Substitutions in a nanobody against a bacterial nucleotidyltransferase domain-containing protein

Target, a bacterial nucleotidyltransferase domain-containing protein: MSAVSTTQLASRPAEVVREVARLAKEIFGQDVEVLWFGSWPRERARPHSDLDVAISAGRPIPPDKMGLLRDAVGEVPTLYEVDLVDLHAVGDRLKTEILRHGVRL

Starting nanobody, numbered sequentially along the chain: DVQLVESGGGLVQPGGSLRLSCAASESISRFYLLAWYRQGPGEQRELVAVILRRGKTHYADSVKGRFTISRDNAKNMVYLLMSNLRPEDTAVYYCNRLNAGPWGQGTQVTVSS

The two are predicted to dock like this:
Amino acid sequence: MSAVSTTQLASRPAEVVREVARLAKEIFGQDVEVLWFGSWPRERARPHSDLDVAISAGRPIPPDKMGLLRDAVGEVPTLYEVDLVDLHAVGDRLKTEILRHGVRL
Amino acid sequence: DVQLVESGGGLVQPGGSLRLSCAASESISRFYLLAWYRQGPGEQRELVAVILRRGKTHYADSVKGRFTISRDNAKNMVYLLMSNLRPEDTAVYYCNRLNAGPWGQGTQVTVSS
Repeated sequence: MSAVSTTQLASRPAEVVREVARLAKEIFGQDVEVLWFGSWPRERARPHSDLDVAISAGRPIPPDKMGLLRDAVGEVPTLYEVDLVDLHAVGDRLKTEILRHGVRL
Repeated sequence: DVQLVESGGGLVQPGGSLRLSCAASESISRFYLLAWYRQGPGEQRELVAVILRRGKTHYADSVKGRFTISRDNAKNMVYLLMSNLRPEDTAVYYCNRLNAGPWGQGTQVTVSS
């Protein structure tokens, strides 16, 4: 897992994903794992790139719980689109890439 | 730390109504997720209803259409309006932030058949 620079940690995208992680932990418990992945932590993002966040709850997330998280994330004041992924409901290739390159929140 | 205190429980007949109140010691306007839970005799505590900061609500299937959660940020209150009560709604009811501890004492609701 890569270290995130001080500048990236203070960035607006990082503030948003930390708030998303806080909400996920409220919904699924403090021991849930939340990973920031995609172009931002790999430093390949364009200015309006989506924020990709994966949730690992140890098993596939029930649709009603995922719906609650999506609604809560929708209340976070941001212009970024946040794409939420259930780590245990994606194909093995994507899961491996998220685990390899994701930044734990 | 915010303190959340439940009240309004009591004994009610089947088909009756009851309004639970939850008073916060601090402003609740910053909390995205506030909830009512219940724990029946010999049962695990279960989530009953959730209300988000902007008022969107989620309910357990067992209470949908009968219970209404609401929040009044100005008064630092969360409410649970329970209608058409059934014996299986008998429980200690708790108000809290979602998945937060510690729990308060709760308020007992008893629906006598």

All complexes here are computer models, and the binding outcomes drawn from them are predicted rather than measured.

1. What happens when the nanobody takes on Y32N and L52H? Predicted affinity is far lower, and the starting design stays. Tyr32 originally rests against the target's Leu23, Glu75 and Val76, and Leu52 against its Asp71, Ala72 and Glu75. The variant cannot be placed reliably on the target. Losing nonpolar surface may be the cause, but neither substitution can be singled out.

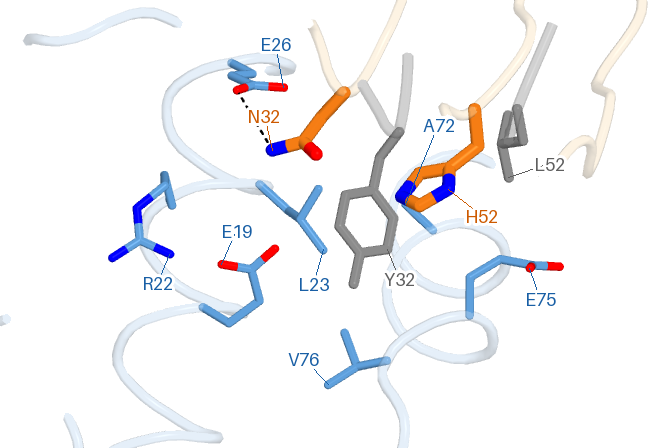
Y32N and L52H, with old side chains gray, new ones orange, and target residues including Leu23, Ala72 and Glu75 blue. Each close-up shows one of several predicted models, with close polar atoms joined by dashes; the description keeps to bonds found in a majority of the models.

2. How does the starting design respond to Y32E with R53K? Predicted affinity is about the same, and neither is kept. Glu32 still meets the target's Leu23, but loses Val76 and brings its negative charge near Glu75. Lys53 only grazes that glutamate, without the backbone hydrogen bond Arg53 makes. The contacts do not explain why these losses cost so little.

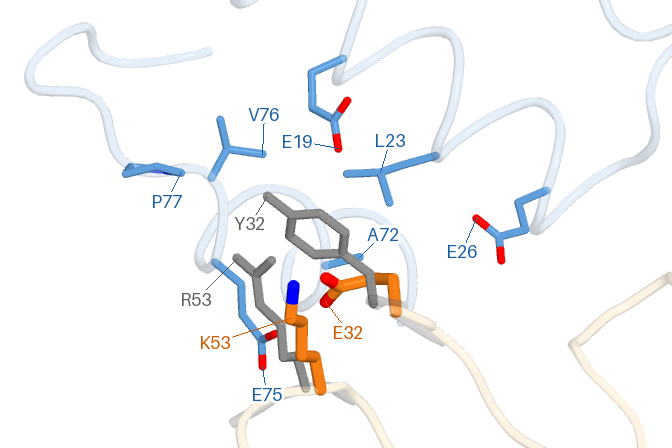
Y32E and R53K beside target residues Leu23, Glu75 and Val76.

3. What do L52T and T57A do together? They are expected to enhance affinity, and both carry forward. Thr52 keeps leucine's contact with target Asp71, gives up Ala72 and hydrogen-bonds to Glu75, so a hydroxyl plausibly suits this acidic patch. Binder position 57 has no lasting contact before or after, though an indirect contribution is possible. Elsewhere, His58 gains target Gly67, while Tyr32 loses target Glu75 and Leu33 loses target Glu26 and Leu68.

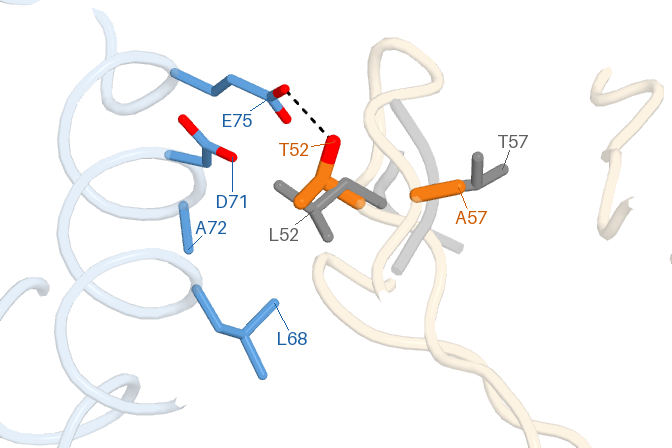
L52T and T57A with target residues Asp71, Ala72 and Glu75.

4. How does the best design so far fare with R54N and N99F? The variant is expected to be a much weaker binder and is dropped. Asn54 preserves arginine's contacts with target Glu75. Phe99 lies against the target's Glu26 and Ile27, but its ring cannot make Asn99's hydrogen bonds to their backbone. That loss is the likelier cause, although the substitutions are not tested separately.

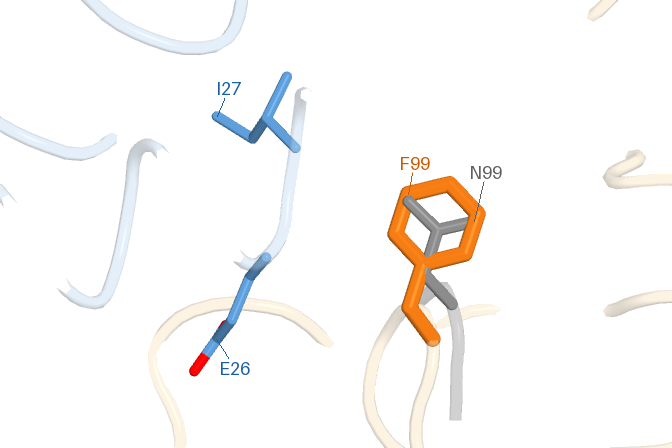
N99F beside target residues Glu26 and Ile27.

5. What follows from pairing Y32R with H58Y? The pair is expected to reduce affinity and is not kept. Tyr32, which in this design hydrogen-bonds to target Glu19, gives way to an arginine that forms a salt bridge there but loses target Val76. Tyr58 keeps histidine's contacts and adds hydrogen bonds to the backbone of target Gly67 and Leu68. However, binder Lys56 loses its salt bridge to target Asp71, which may help outweigh the gains.

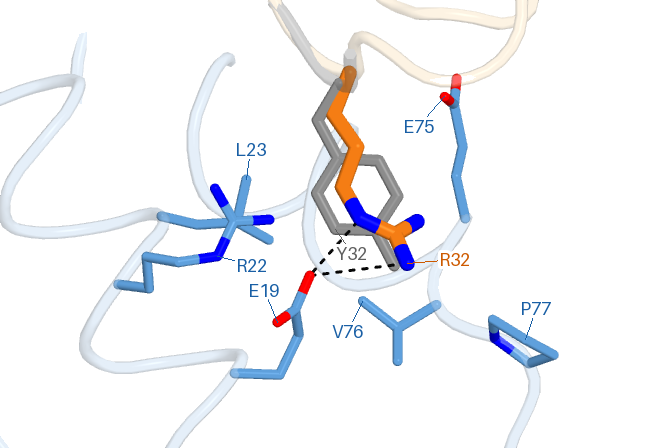
Y32R with target residues Glu19, Leu23 and Val76.

6. What is the effect of R54K alone? Predicted affinity is essentially unchanged, and Arg54 stays. Lysine makes the same backbone hydrogen bond and packing contact with target Glu75, as might be expected of another long, positive side chain. Elsewhere, binder Tyr32 regains contact with that glutamate, while His58 loses target Gly67.

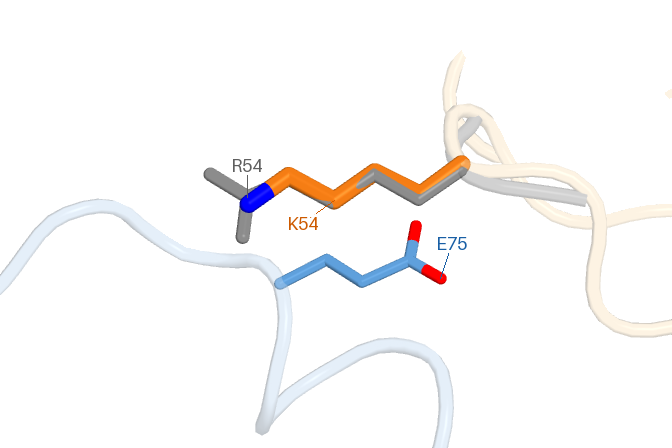
R54K beside target residue Glu75.

7. How do Y32P and V50L affect the complex? The modelled interface deteriorates sharply, leaving no dependable binding arrangement, and both are discarded. Beforehand, Tyr32 engages the target's Glu19, Leu23 and Val76, and Val50 touches its Leu68. Proline may distort the first binding loop, CDR1, or leucine may crowd the space that valine fills.

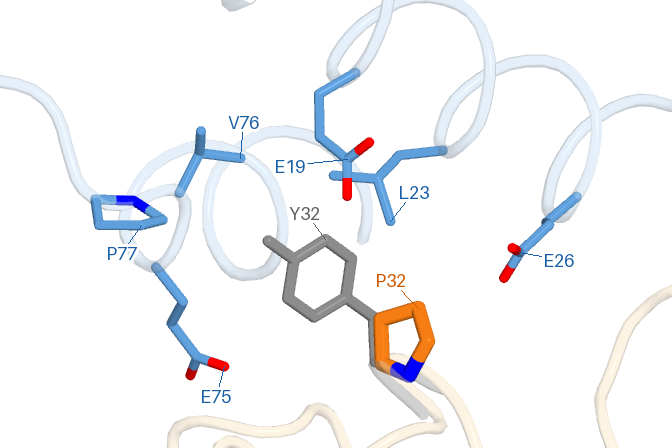
Y32P overlaid on the earlier design's pose, with target residues Glu19, Leu23 and Val76.

8. What comes of R53L with L98M? This variant is predicted to bind more tightly and becomes the best design so far. Leu53 keeps the backbone hydrogen bond to target Glu75, and Tyr32 regains contact with that residue. Where Leu98 reaches only the target's Ile27, Met98 also reaches its Leu68. A longer, flexible side chain may span this hydrophobic patch better, though the gain belongs to the pair.

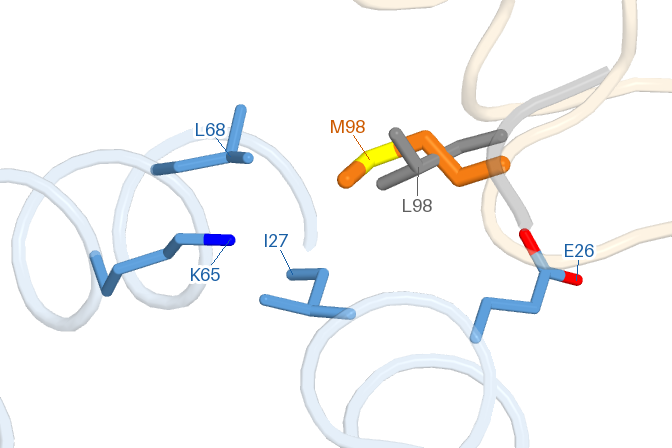
L98M with target residues Ile27 and Leu68.

9. What does Y32R do by itself in this design? Predicted affinity is higher, and Arg32 is retained. It preserves tyrosine's packing against the target's Leu23 and Val76, gives up Glu75 and forms a salt bridge with Glu19. Arginine seems to suit the site by combining a nonpolar stem with a charged tip. This suggests that the setback in variant 5 comes from H58Y or from the different background.

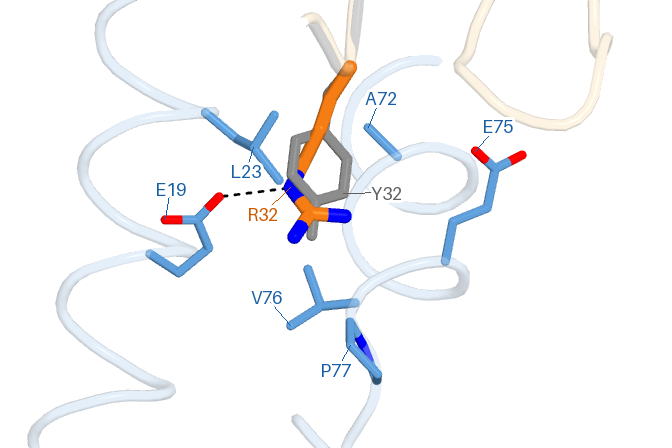
Y32R among target residues Glu19, Leu23, Glu75 and Val76.

10. How does the design respond to R32S and T52A? It is predicted to bind much more weakly, so neither is adopted. Ser32 hydrogen-bonds to target Arg22 but loses the Glu19 salt bridge and the packing against Leu23 and Val76. Ala52 has no hydroxyl to bond with target Glu75, and Met98 loses target Leu68. New contacts elsewhere, including a backbone hydrogen bond from binder Gly55 to target Glu75, apparently cannot compensate.

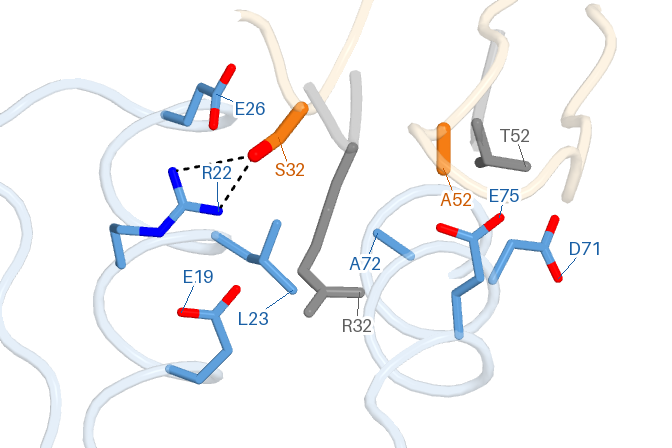
R32S and T52A with target residues Glu19, Arg22, Leu23 and Glu75.

11. What happens with the single substitution V50F? Predicted affinity is far lower, and Val50 remains. Valine sits against target Leu68, whereas the phenylalanine variant finds no convincing position on the target. The ring is probably too bulky for this spot, although there are no reliable new contacts to confirm that.

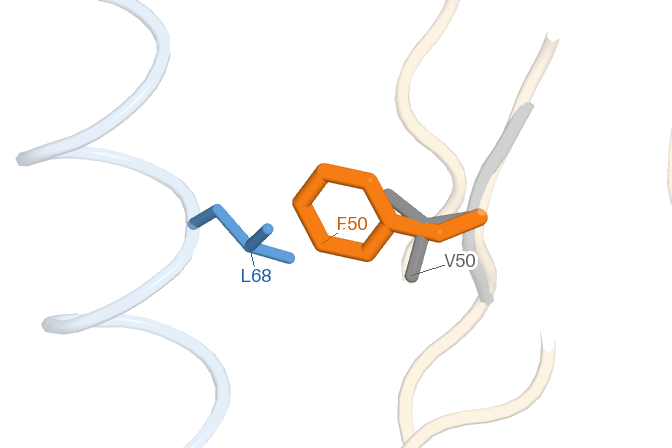
V50F overlaid on the earlier design's pose, beside target residue Leu68.

12. What does L53R, a return to the starting residue, bring? It is expected to reduce affinity, so Leu53 stays. Both residues hydrogen-bond to target Glu75 through the backbone, and the contacts do not explain the difference. The comparison does show that leucine is favored here in its own right, despite the nearby negative charge.

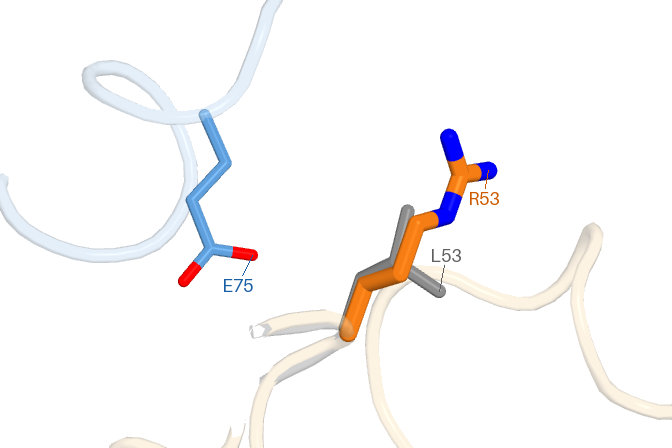
L53R beside target residue Glu75.

13. How does a variant carrying L33S and K56F fare? It is expected to be a far weaker binder, with no trustworthy model of the complex, and is set aside. In the best design so far, Leu33 lies against the target's Leu23 and Ile27, and Lys56 forms a salt bridge with its Asp71. Serine may leave the hydrophobic patch uncovered, and phenylalanine may fit poorly beside the aspartate.

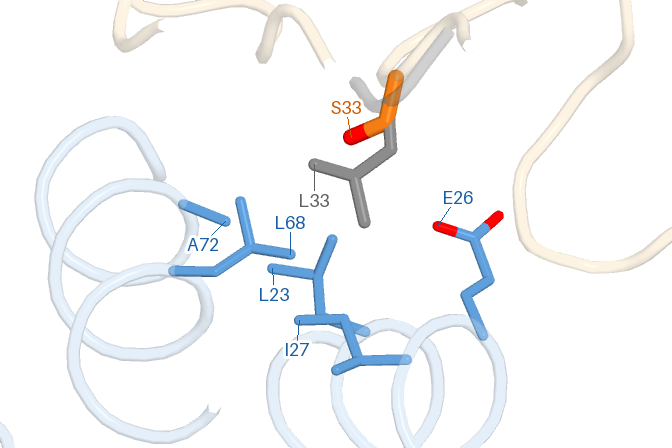
L33S overlaid on the earlier design's pose, with target residues Leu23, Ile27 and Leu68.

14. What results from R32N with V50R? The modelled interface deteriorates severely, with no reliable placement of the nanobody, and neither is kept. Asparagine lacks the reach and charge that Arg32 offers target Glu19, while Arg50 puts a long, charged side chain where valine meets the target's nonpolar Leu68. Either could be responsible.

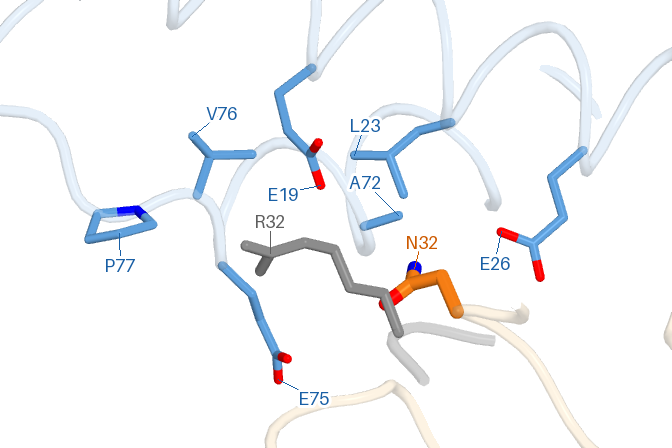
R32N with target residues Glu19, Leu23 and Val76.

15. What does K56L do on its own? Predicted affinity stays about level, and Lys56 is retained. Leucine still rests against target Asp71 but cannot form the salt bridge, which therefore appears dispensable in this design. The large loss in variant 13 thus more likely reflects Ser33 or the phenylalanine ring than the missing charge, and the broken bridge alone is a doubtful explanation for variant 5.

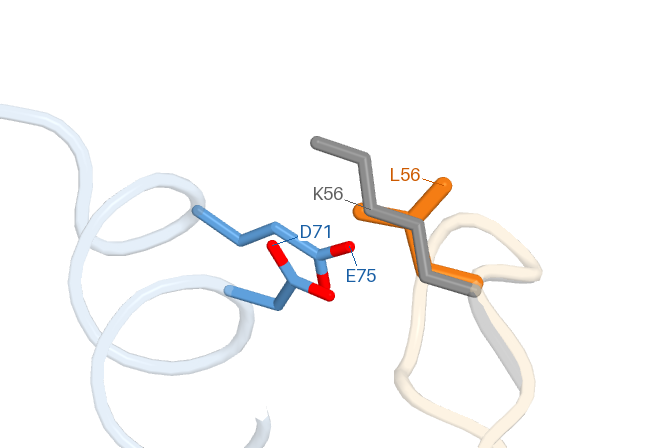
K56L beside target residues Asp71 and Glu75.

16. What is the effect of R54K with M98P? The variant is predicted to bind about as tightly, and the best design so far stands. Lys54 again matches arginine's contacts with target Glu75. Pro98 gives up methionine's packing against the target's Ile27 and Leu68 and merely brushes Glu26. That packing may therefore matter less than it seems to in variant 8.

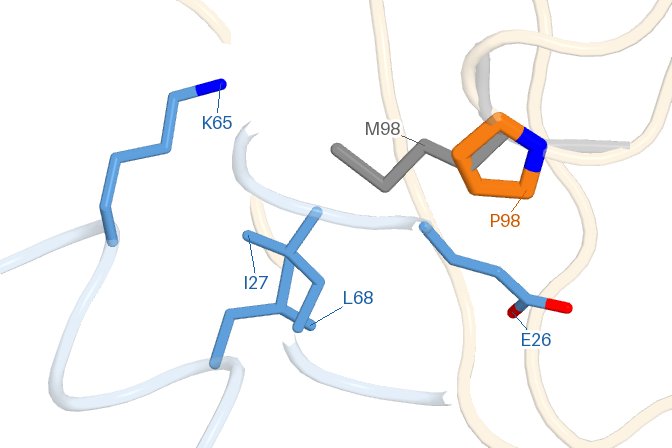
M98P with target residues Glu26, Ile27 and Leu68.

The best design overall carries Y32R, L52T, R53L, T57A and L98M. Its interface is modelled with confidence, and it is predicted to bind far more tightly than the starting nanobody.

Final sequence: DVQLVESGGGLVQPGGSLRLSCAASESISRFRLLAWYRQGPGEQRELVAVITLRGKAHYADSVKGRFTISRDNAKNMVYLLMSNLRPEDTAVYYCNRMNAGPWGQGTQVTVSS

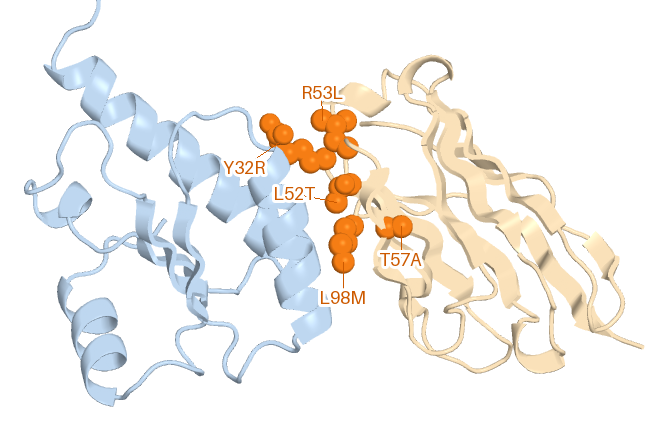
The whole final complex, with the target pale blue, the binder pale orange and side chains that differ from the start as orange spheres.

Against this target, the predictions favor a binder that covers the nonpolar helix residues and offers polar partners to the acidic ones around them. In CDR1, that means a long, positive Arg32 reaching target Glu19 across Leu23 and Val76, and a hydrophobic Leu33 against target Leu23 and Ile27. In CDR2, it means a compact Val50 on target Leu68, a small hydroxyl-bearing Thr52 at target Glu75, and His58 bonding to target Asp71. Binder positions 53 and 54 hold Glu75 through backbone hydrogen bonds, with leucine preferred to arginine at 53 and either arginine or lysine accepted at 54. In CDR3, Asn99 supplies hydrogen bonds to the backbone of target Glu26 and Ile27.

Binder positions 56 and 98 appear more tolerant. The clearest thing to avoid is a bulky ring at position 50. The predictions also disfavor serine, asparagine or proline at 32, serine at 33, leucine or arginine at 50, alanine or histidine at 52, tyrosine at 58 and phenylalanine at 56 or 99, although each of these is seen only alongside a second substitution.